Mutating a minibinder against TusB

The target is the sulfur relay protein TusB from Halioglobus.

Target sequence: MLITWWAADMILHTVATLSTLADCLAVAGADDSILLMGDGVYAALANSEFSQTLKASGLRIEVMESDASAAGIAQELLAFPATDMAGFVALTEEYPRQLAWY

Starting binder sequence: SVLEIAVETLREVYEEAKEKGEKEKYDIFKRLFLIVAQPGFSEKKLEELKEKYKDNPDAMEFIEKFEKRFKEYLAQ

Folding the sequences together gives this model.
């Protein structure tokens, strides 16, 4: 049996811009999660190519509810679950490593 | 670690604000968390952060609690 001490890190990626999303996806591991926030919330629009790419990644994707609301995006237009402040706090506690993309 | 300190600080200020019904504070707490959780956060950056937000009492709630934990961490 192969013992793997290199087990993939669980990283929470907070993506605050569209321009950094491709770089984030290029380095994200299979157990990582992406929280879209700030201007990054536009990647969650269900009719966008960004949302298709995110779905194809198979990663856990969430959208900061307050930022999507501030952008004027109706919740039914989001391709991924909206996350409130309690959810944000929980995500920061679940992941032993975090990277901010801005 | 600095990330653990930032997470503990965020949890504390969030719970206090939730108990008081002060949801308007959530955005500044989130923003400050993301700043202090960045790799390479330092005492110099902490002093810059304190100066930038010295007149914002909501921000200073986060910053003062973070500073206490950060200084204790550095003394180890």
């Amino acid at each position: 049996m192969l013992i793997t001490w290199w087990a993939a890190d669980m990283i929470l990626h907070t993506v605050a811009t569209l321009s950094t999303l491709a770089d984030c996806l290029a380095v994200a591991g299979a157990d990582d999660s992406i929280l879209l926030m700030g201007d990054g919330v536009y990647a969650a629009l269900a009719n966008s190519e960004f949302s298709q790419t995110l779905k194809a990644s198979g990663l856990r994707i969430e959208v900061m509810e307050s930022d999507a609301s501030a952008a004027g995006i109706a919740q039914e237009l989001l391709a991924f679950p909206a996350t409130d402040m309690a959810g944000f706090v929980a995500l920061t506690e679940e992941y032993p490593r975090q990277l901010a993309w801005y | 670690s600095v990330l653990e300190i930032a997470v503990e600080t965020l949890r504390e200020v969030y719970e206090e604000a939730k108990e008081k019904g002060e949801k308007e504070k959530y955005d500044i707490f989130k923003r400050l968390f993301l700043i202090v959780a960045q790799p390479g956060f330092s005492e110099k950056k902490l002093e810059e952060l304190k100066e930038k937000y010295k007149d914002n009492p909501d921000a200073m709630e986060f910053i003062e609690k973070f500073e206490k934990r950060f200084k204790e961490y550095l003394a180890q």

All structures and effects on binding described here are computed predictions, and none is measured.

Trial 1 makes V7L in the starting binder, which serves as the first reference. V7, on the binder's first helix, packs against target T92 and E93. The predicted verdict is a greatly impaired binder. The variant has no reliable pose, but one possibility is that the longer leucine crowds a site that fits valine.

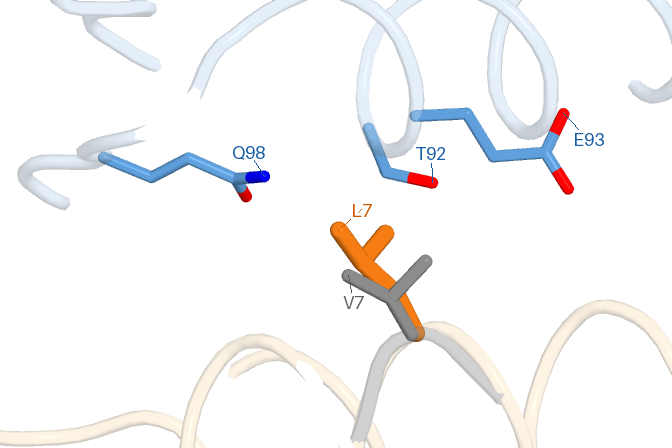
V7L is overlaid on the reference pose near target T92, E93 and Q98, with the old side chain gray, the new one orange and target residues blue. Each close-up shows one of several predicted models, with close polar atoms joined by dashes; the text follows the consensus of the predictions, so the two can differ.

Trial 2 is L3Q+Y26L. L3, early in the first helix, lies against target R97 and Q98, while Y26, on the second helix, touches target M85. Evaluated together, the mutations are predicted to hurt binding badly. No dependable pose emerges, and either the polar glutamine or the lost aromatic ring could be responsible.

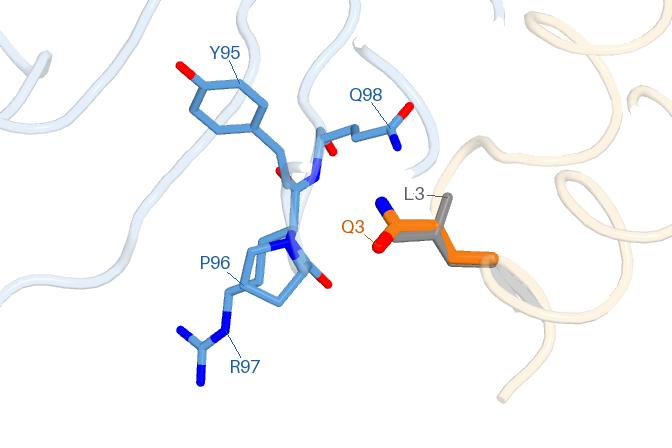
L3Q is overlaid on the reference pose beside target Y95, P96, R97 and Q98.

Trial 3 is K30M. On the second helix, K30 forms a salt bridge with target D67 and packs against target F88. The variant is likely a much poorer binder than the reference. Its placement is uncertain. Methionine keeps a long, flexible chain but has no charge, so it may give up the salt bridge without compensation in this sequence.

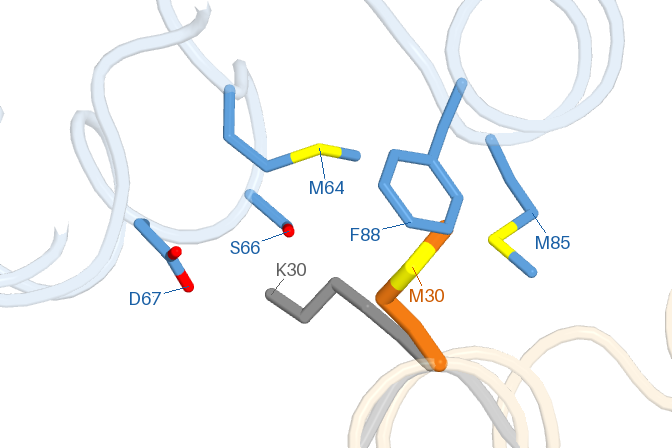
K30M is overlaid on the reference pose near target M64, D67, M85 and F88.

Trial 4 is Q38V, at a binder loop residue that hydrogen-bonds to target Y102. The mutation leaves the predicted hold on the target far looser. The complex cannot be placed with confidence, though the short, nonpolar valine side chain would be unable to replace that bond.

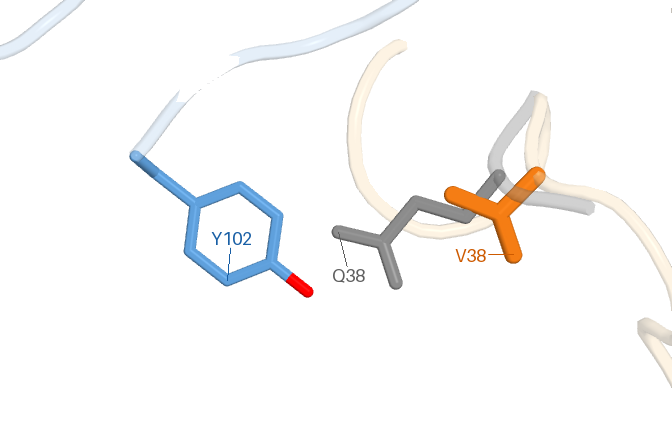
Q38V is overlaid on the reference pose next to target Y102.

Trial 5 is Y14F+K30G. Y14, on the first helix, covers target M85, A86 and V89, and K30 contacts target D67 and F88. Set against the reference, the variant's computed binding is far inferior. No clear pose results. Glycine removes the whole side chain and tends to destabilize helices, but its effect cannot be separated from the loss of the tyrosine hydroxyl.

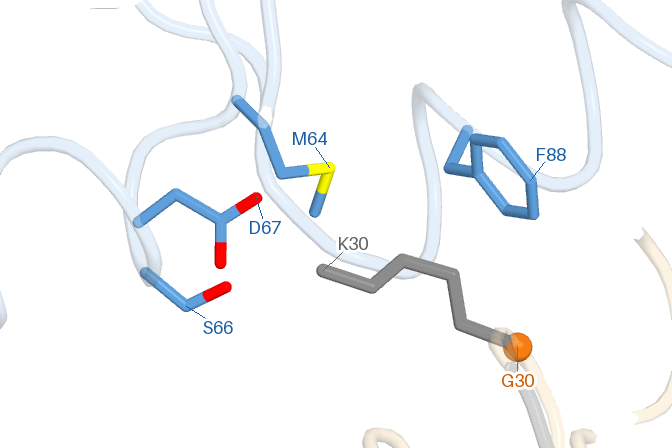
K30G is overlaid on the reference pose near target M64, S66, D67 and F88.

Trial 6 is Y26S, replacing the ring that rests on target M85. The verdict is a severe drop in predicted binding. The pose is unresolved, but a small polar serine would plausibly leave that hydrophobic methionine poorly covered.

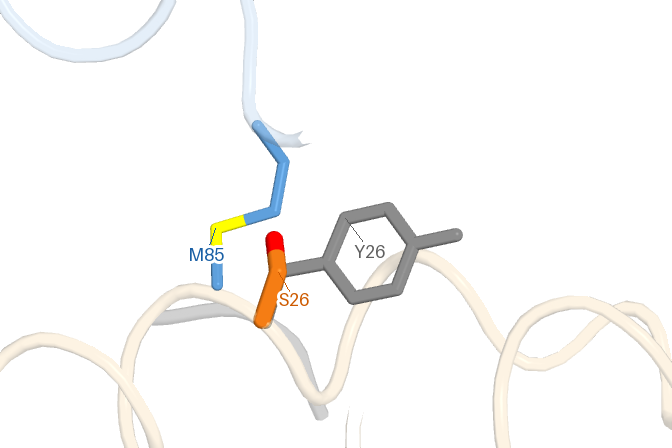
Y26S is overlaid on the reference pose beside target M85.

Trial 7 is K30M+F33Y. K30 pairs with target D67 and touches F88, while F33, a helical turn further on, packs against target F88, T92 and Q98. The combination is predicted to help binding greatly and becomes the reference. The pose shifts, and M30 settles against target M37, M64, M85 and F88, a hydrophobic patch well suited to methionine. Y33 keeps only the contact with target F88. Binder L3 gains target L99 and A100, binder L10 trades target V89 and T92 for M85, and binder V7 loses target E93. Since K30M alone fares badly, the methionine appears to need tyrosine at 33, though F33Y is not tested by itself.

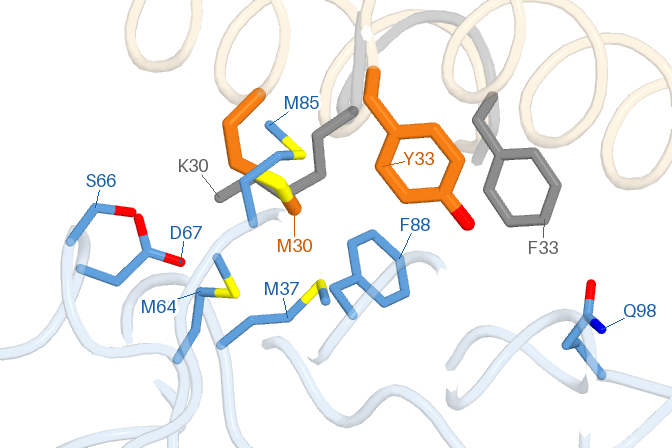
K30M+F33Y is shown with target M37, M64, D67, M85, F88 and Q98.

Trial 8 is Y14F+Y33F, removing the hydroxyls from Y14, which lies over target M85, A86 and V89, and from Y33, which touches target F88. This is likely a far weaker binder than the reference. It has no trustworthy pose. The result echoes trial 3, which also pairs M30 with F33, although Y14F may contribute.

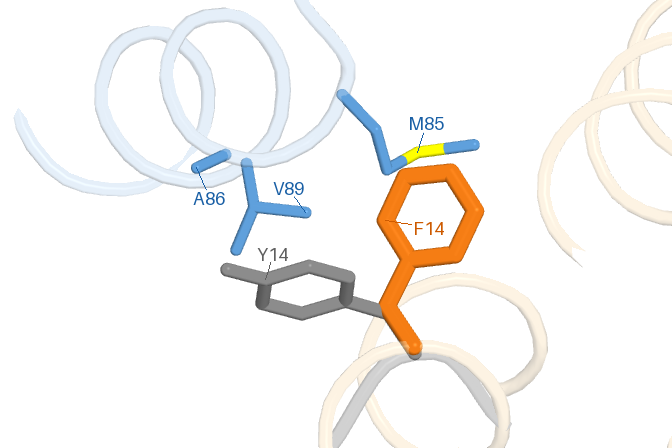
Y14F is overlaid on the reference pose near target M85, A86 and V89.

Trial 9 is V7A+L34Y. V7 touches target T92, while L34, on the second helix, packs against target M37 and makes a backbone hydrogen bond to target Y102. The modelled grip loosens sharply. A7 still touches target T92. Y34 keeps target M37 and hydrogen-bonds to target D67, but the bond to Y102 disappears and binder M30 loses target M37. Binder R11 moves from packing on target T92 to V89 and E93, and binder F29 gains target M85. The bulky ring may disturb the hydrophobic cluster, though the smaller alanine could also be costly.

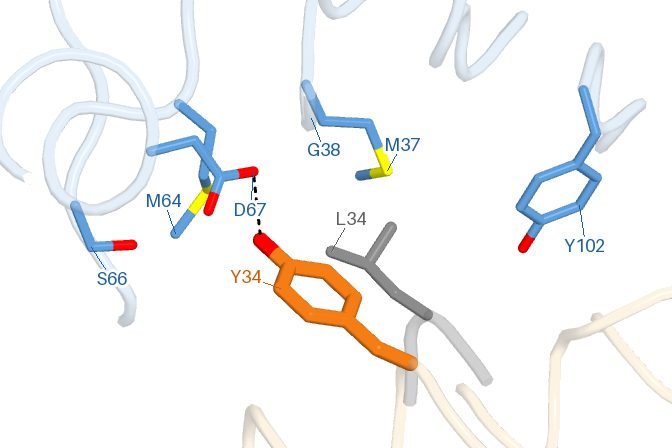
L34Y is shown with target M37, M64, D67 and Y102.

Trial 10 is E8K, a charge reversal at a first-helix position with no steady target contact. Compared with the reference, its predicted binding is far inferior. No reliable pose forms, and direct contacts do not explain the loss.

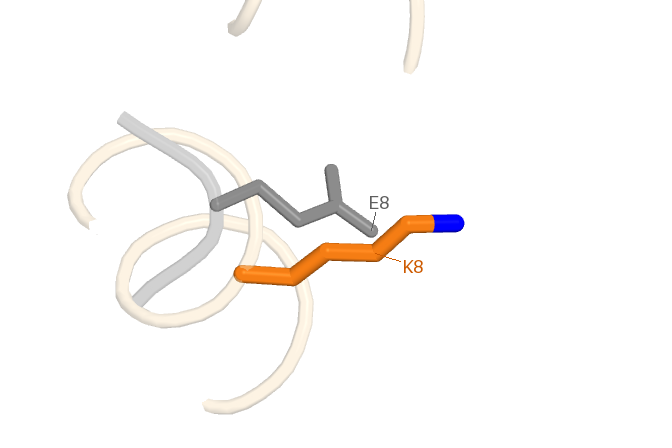
E8K is overlaid on the reference pose, with no target residue near enough to draw.

Trial 11 is L34D, at the leucine that contacts target M37 and Y102. The predicted verdict is an impaired binder. D34 only grazes target Y102, and neither it nor binder M30 packs against target M37, although binder F29 gains target M85. A short, charged side chain probably suits this hydrophobic patch poorly.

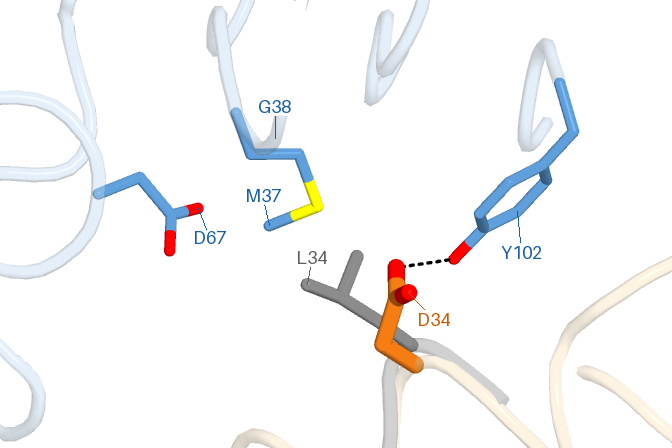
L34D is shown with target M37, G38, D67 and Y102.

Trial 12 is V7I+R11A. Both original residues pack against target T92, and R11, also on the first helix, hydrogen-bonds to that threonine's side chain and backbone. The pair is predicted to hurt binding heavily. The pose is uncertain. Alanine cannot make those bonds and isoleucine adds bulk at position 7, so either could matter.

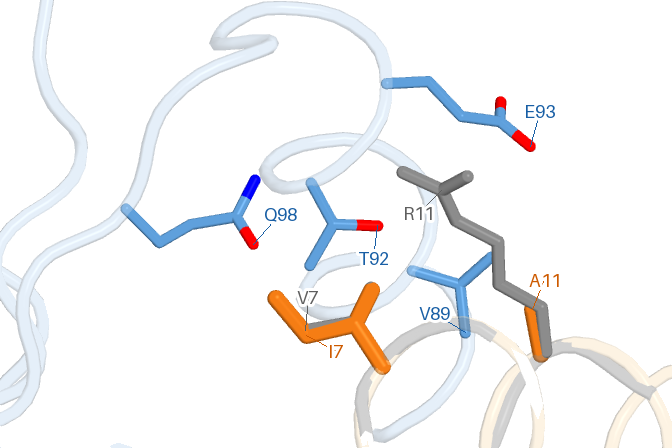
V7I+R11A is overlaid on the reference pose near target V89, T92, E93 and Q98.

Trial 13 is R11T+Y14R. R11 bonds to target T92, and Y14 covers target M85, A86 and V89. The variant likely binds much more poorly than the reference. It lacks a convincing pose. Threonine may be too short to reach T92, while arginine would bring a charge to a nonpolar surface.

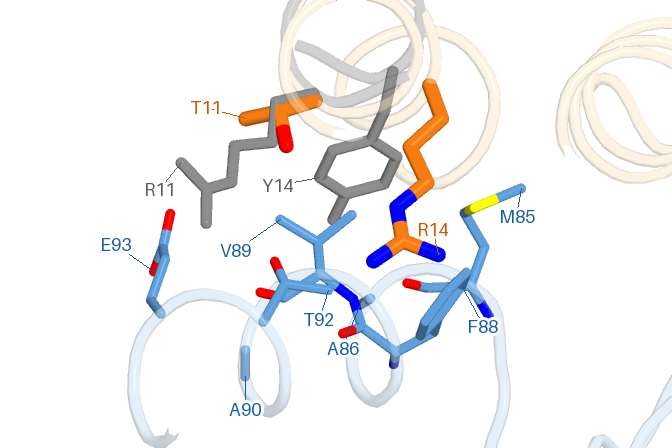
R11T+Y14R is overlaid on the reference pose near target M85, A86, V89, T92 and E93.

Trial 14 is Y14D+Y26S. Both tyrosines touch target M85, and Y14 also reaches target A86 and V89. The mutations leave the expected hold far weaker. No firm placement emerges, plausibly because small polar groups replace both rings over M85. Y26S is already harmful in the starting binder, so the share due to Y14D is unclear.

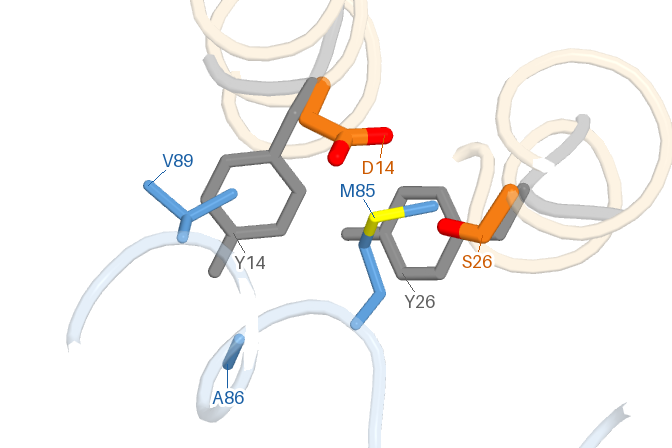
Y14D+Y26S is overlaid on the reference pose beside target M85, A86 and V89.

Trial 15 is D27E+Q38K. D27, on the second helix, just brushes target S66, and Q38 now packs against target Y102. Set against the reference, computed binding is inferior. E27 has no steady contact and K38 still lies against Y102, changes too small to explain the decline.

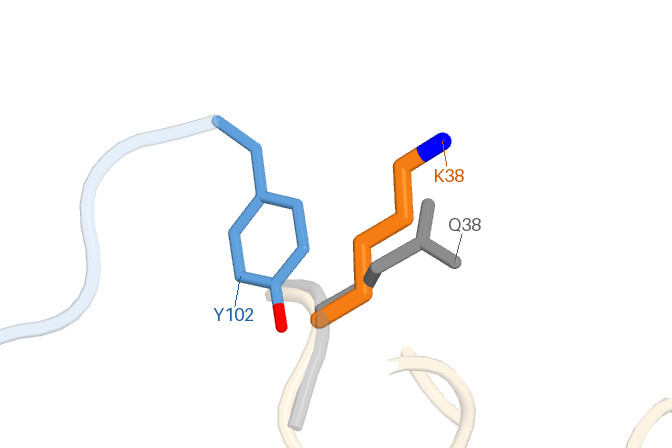
Q38K is shown next to target Y102.

Trial 16 is Y14F+L34M. Y14 packs against target M85, A86 and V89, while L34 contacts target M37 and Y102. The predicted verdict is a much impaired binder. F14 and M34 retain all these contacts, including the backbone hydrogen bond, so the cause is not apparent.

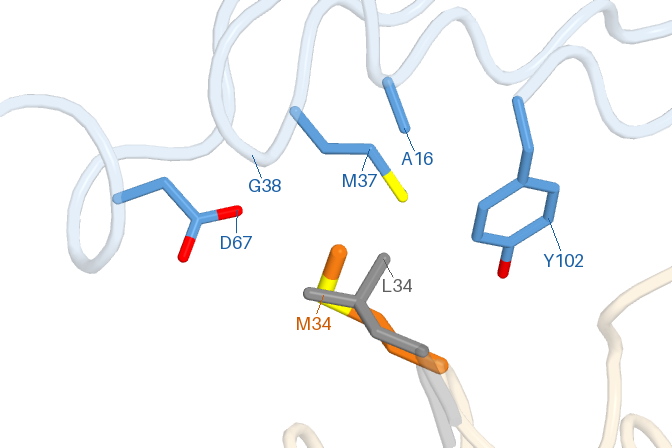
L34M is shown with target A16, M37, D67 and Y102.

Trial 17 is K23E, a charge reversal at a second-helix position with no steady target contact. It is predicted to help binding greatly and becomes the reference. E23 makes no steady contact either, but the pose shifts. Binder V7 regains target E93, binder L10 returns from target M85 to V89 and T92, and binder L3 releases target L99 and A100. The first helix thus recovers its starting contacts while M30 keeps its hydrophobic patch. The effect is presumably indirect, perhaps through charge interactions within the binder.

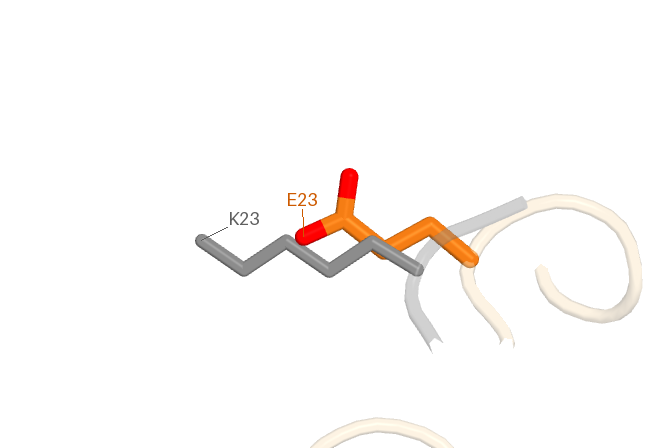
K23E is shown, with no target residue near enough to draw.

Trial 18 is Y33R. In this reference, Y33 packs against target F88 and T92 and hydrogen-bonds to target Q98. The variant is likely a far poorer binder. It has no dependable pose. Arginine can donate hydrogen bonds, but its flexible, charged chain probably cannot replace a ring against F88.

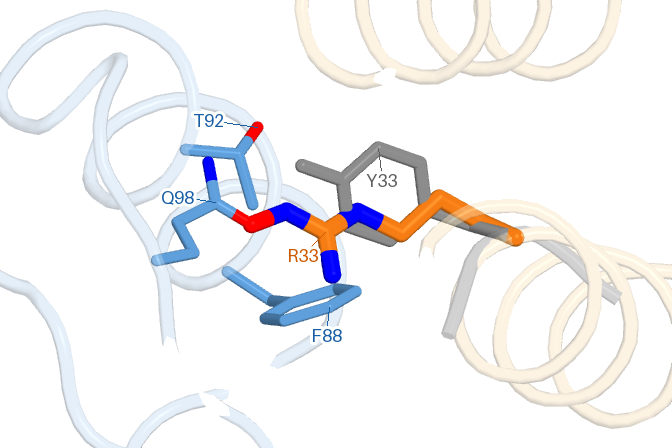
Y33R is overlaid on the reference pose near target F88, T92 and Q98.

The best design overall is the trial 17 variant, carrying K23E+K30M+F33Y. It has a confidently modelled interface and is predicted to bind far better than the starting binder.

Final binder sequence: SVLEIAVETLREVYEEAKEKGEEEKYDIFMRLYLIVAQPGFSEKKLEELKEKYKDNPDAMEFIEKFEKRFKEYLAQ

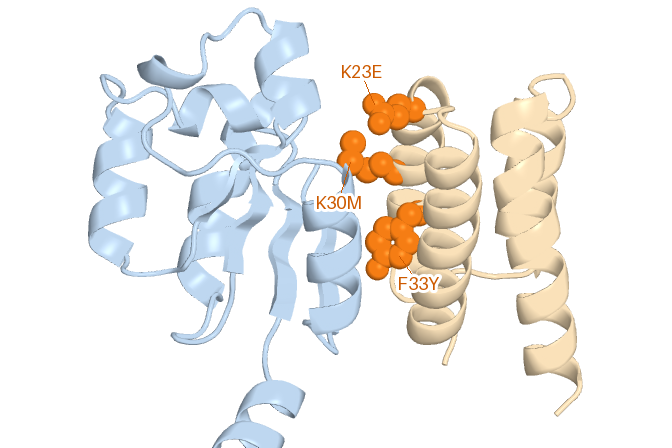
The final complex is shown with the target pale blue, the binder pale orange and the side chains that differ from the start as orange spheres.

The predictions favor a binder that covers the target's M85 to E93 helix and the adjoining M37 and M64 with closely fitted, mostly hydrophobic side chains. On the binder's first helix, that means leucine at 3 against target R97 and Q98, valine at 7 against T92 and E93, and leucine at 10 against F88, V89 and T92. Arginine at 11 supplies a salt bridge to target E93, and tyrosine at 14 covers target M85, A86 and V89. Support for these is uneven, since L10 is never varied and L3, R11 and Y14 change only alongside other residues.

On the second helix, the predictions favor tyrosine at 26 over target M85 and leucine at 34 against target T14, M37 and F88. Methionine at 30 fills the hydrophobic patch, but is favored only together with tyrosine at 33, which combines ring packing with a hydrogen bond to target Q98. Glutamine at 38 is worth keeping, as are glutamates at 8 and 23, although neither glutamate steadily touches the target. The changes to avoid are extra bulk at 7, a small polar residue at 26, and charge at 33 or 34. Even conservative swaps that preserve the contacts can lower predicted binding.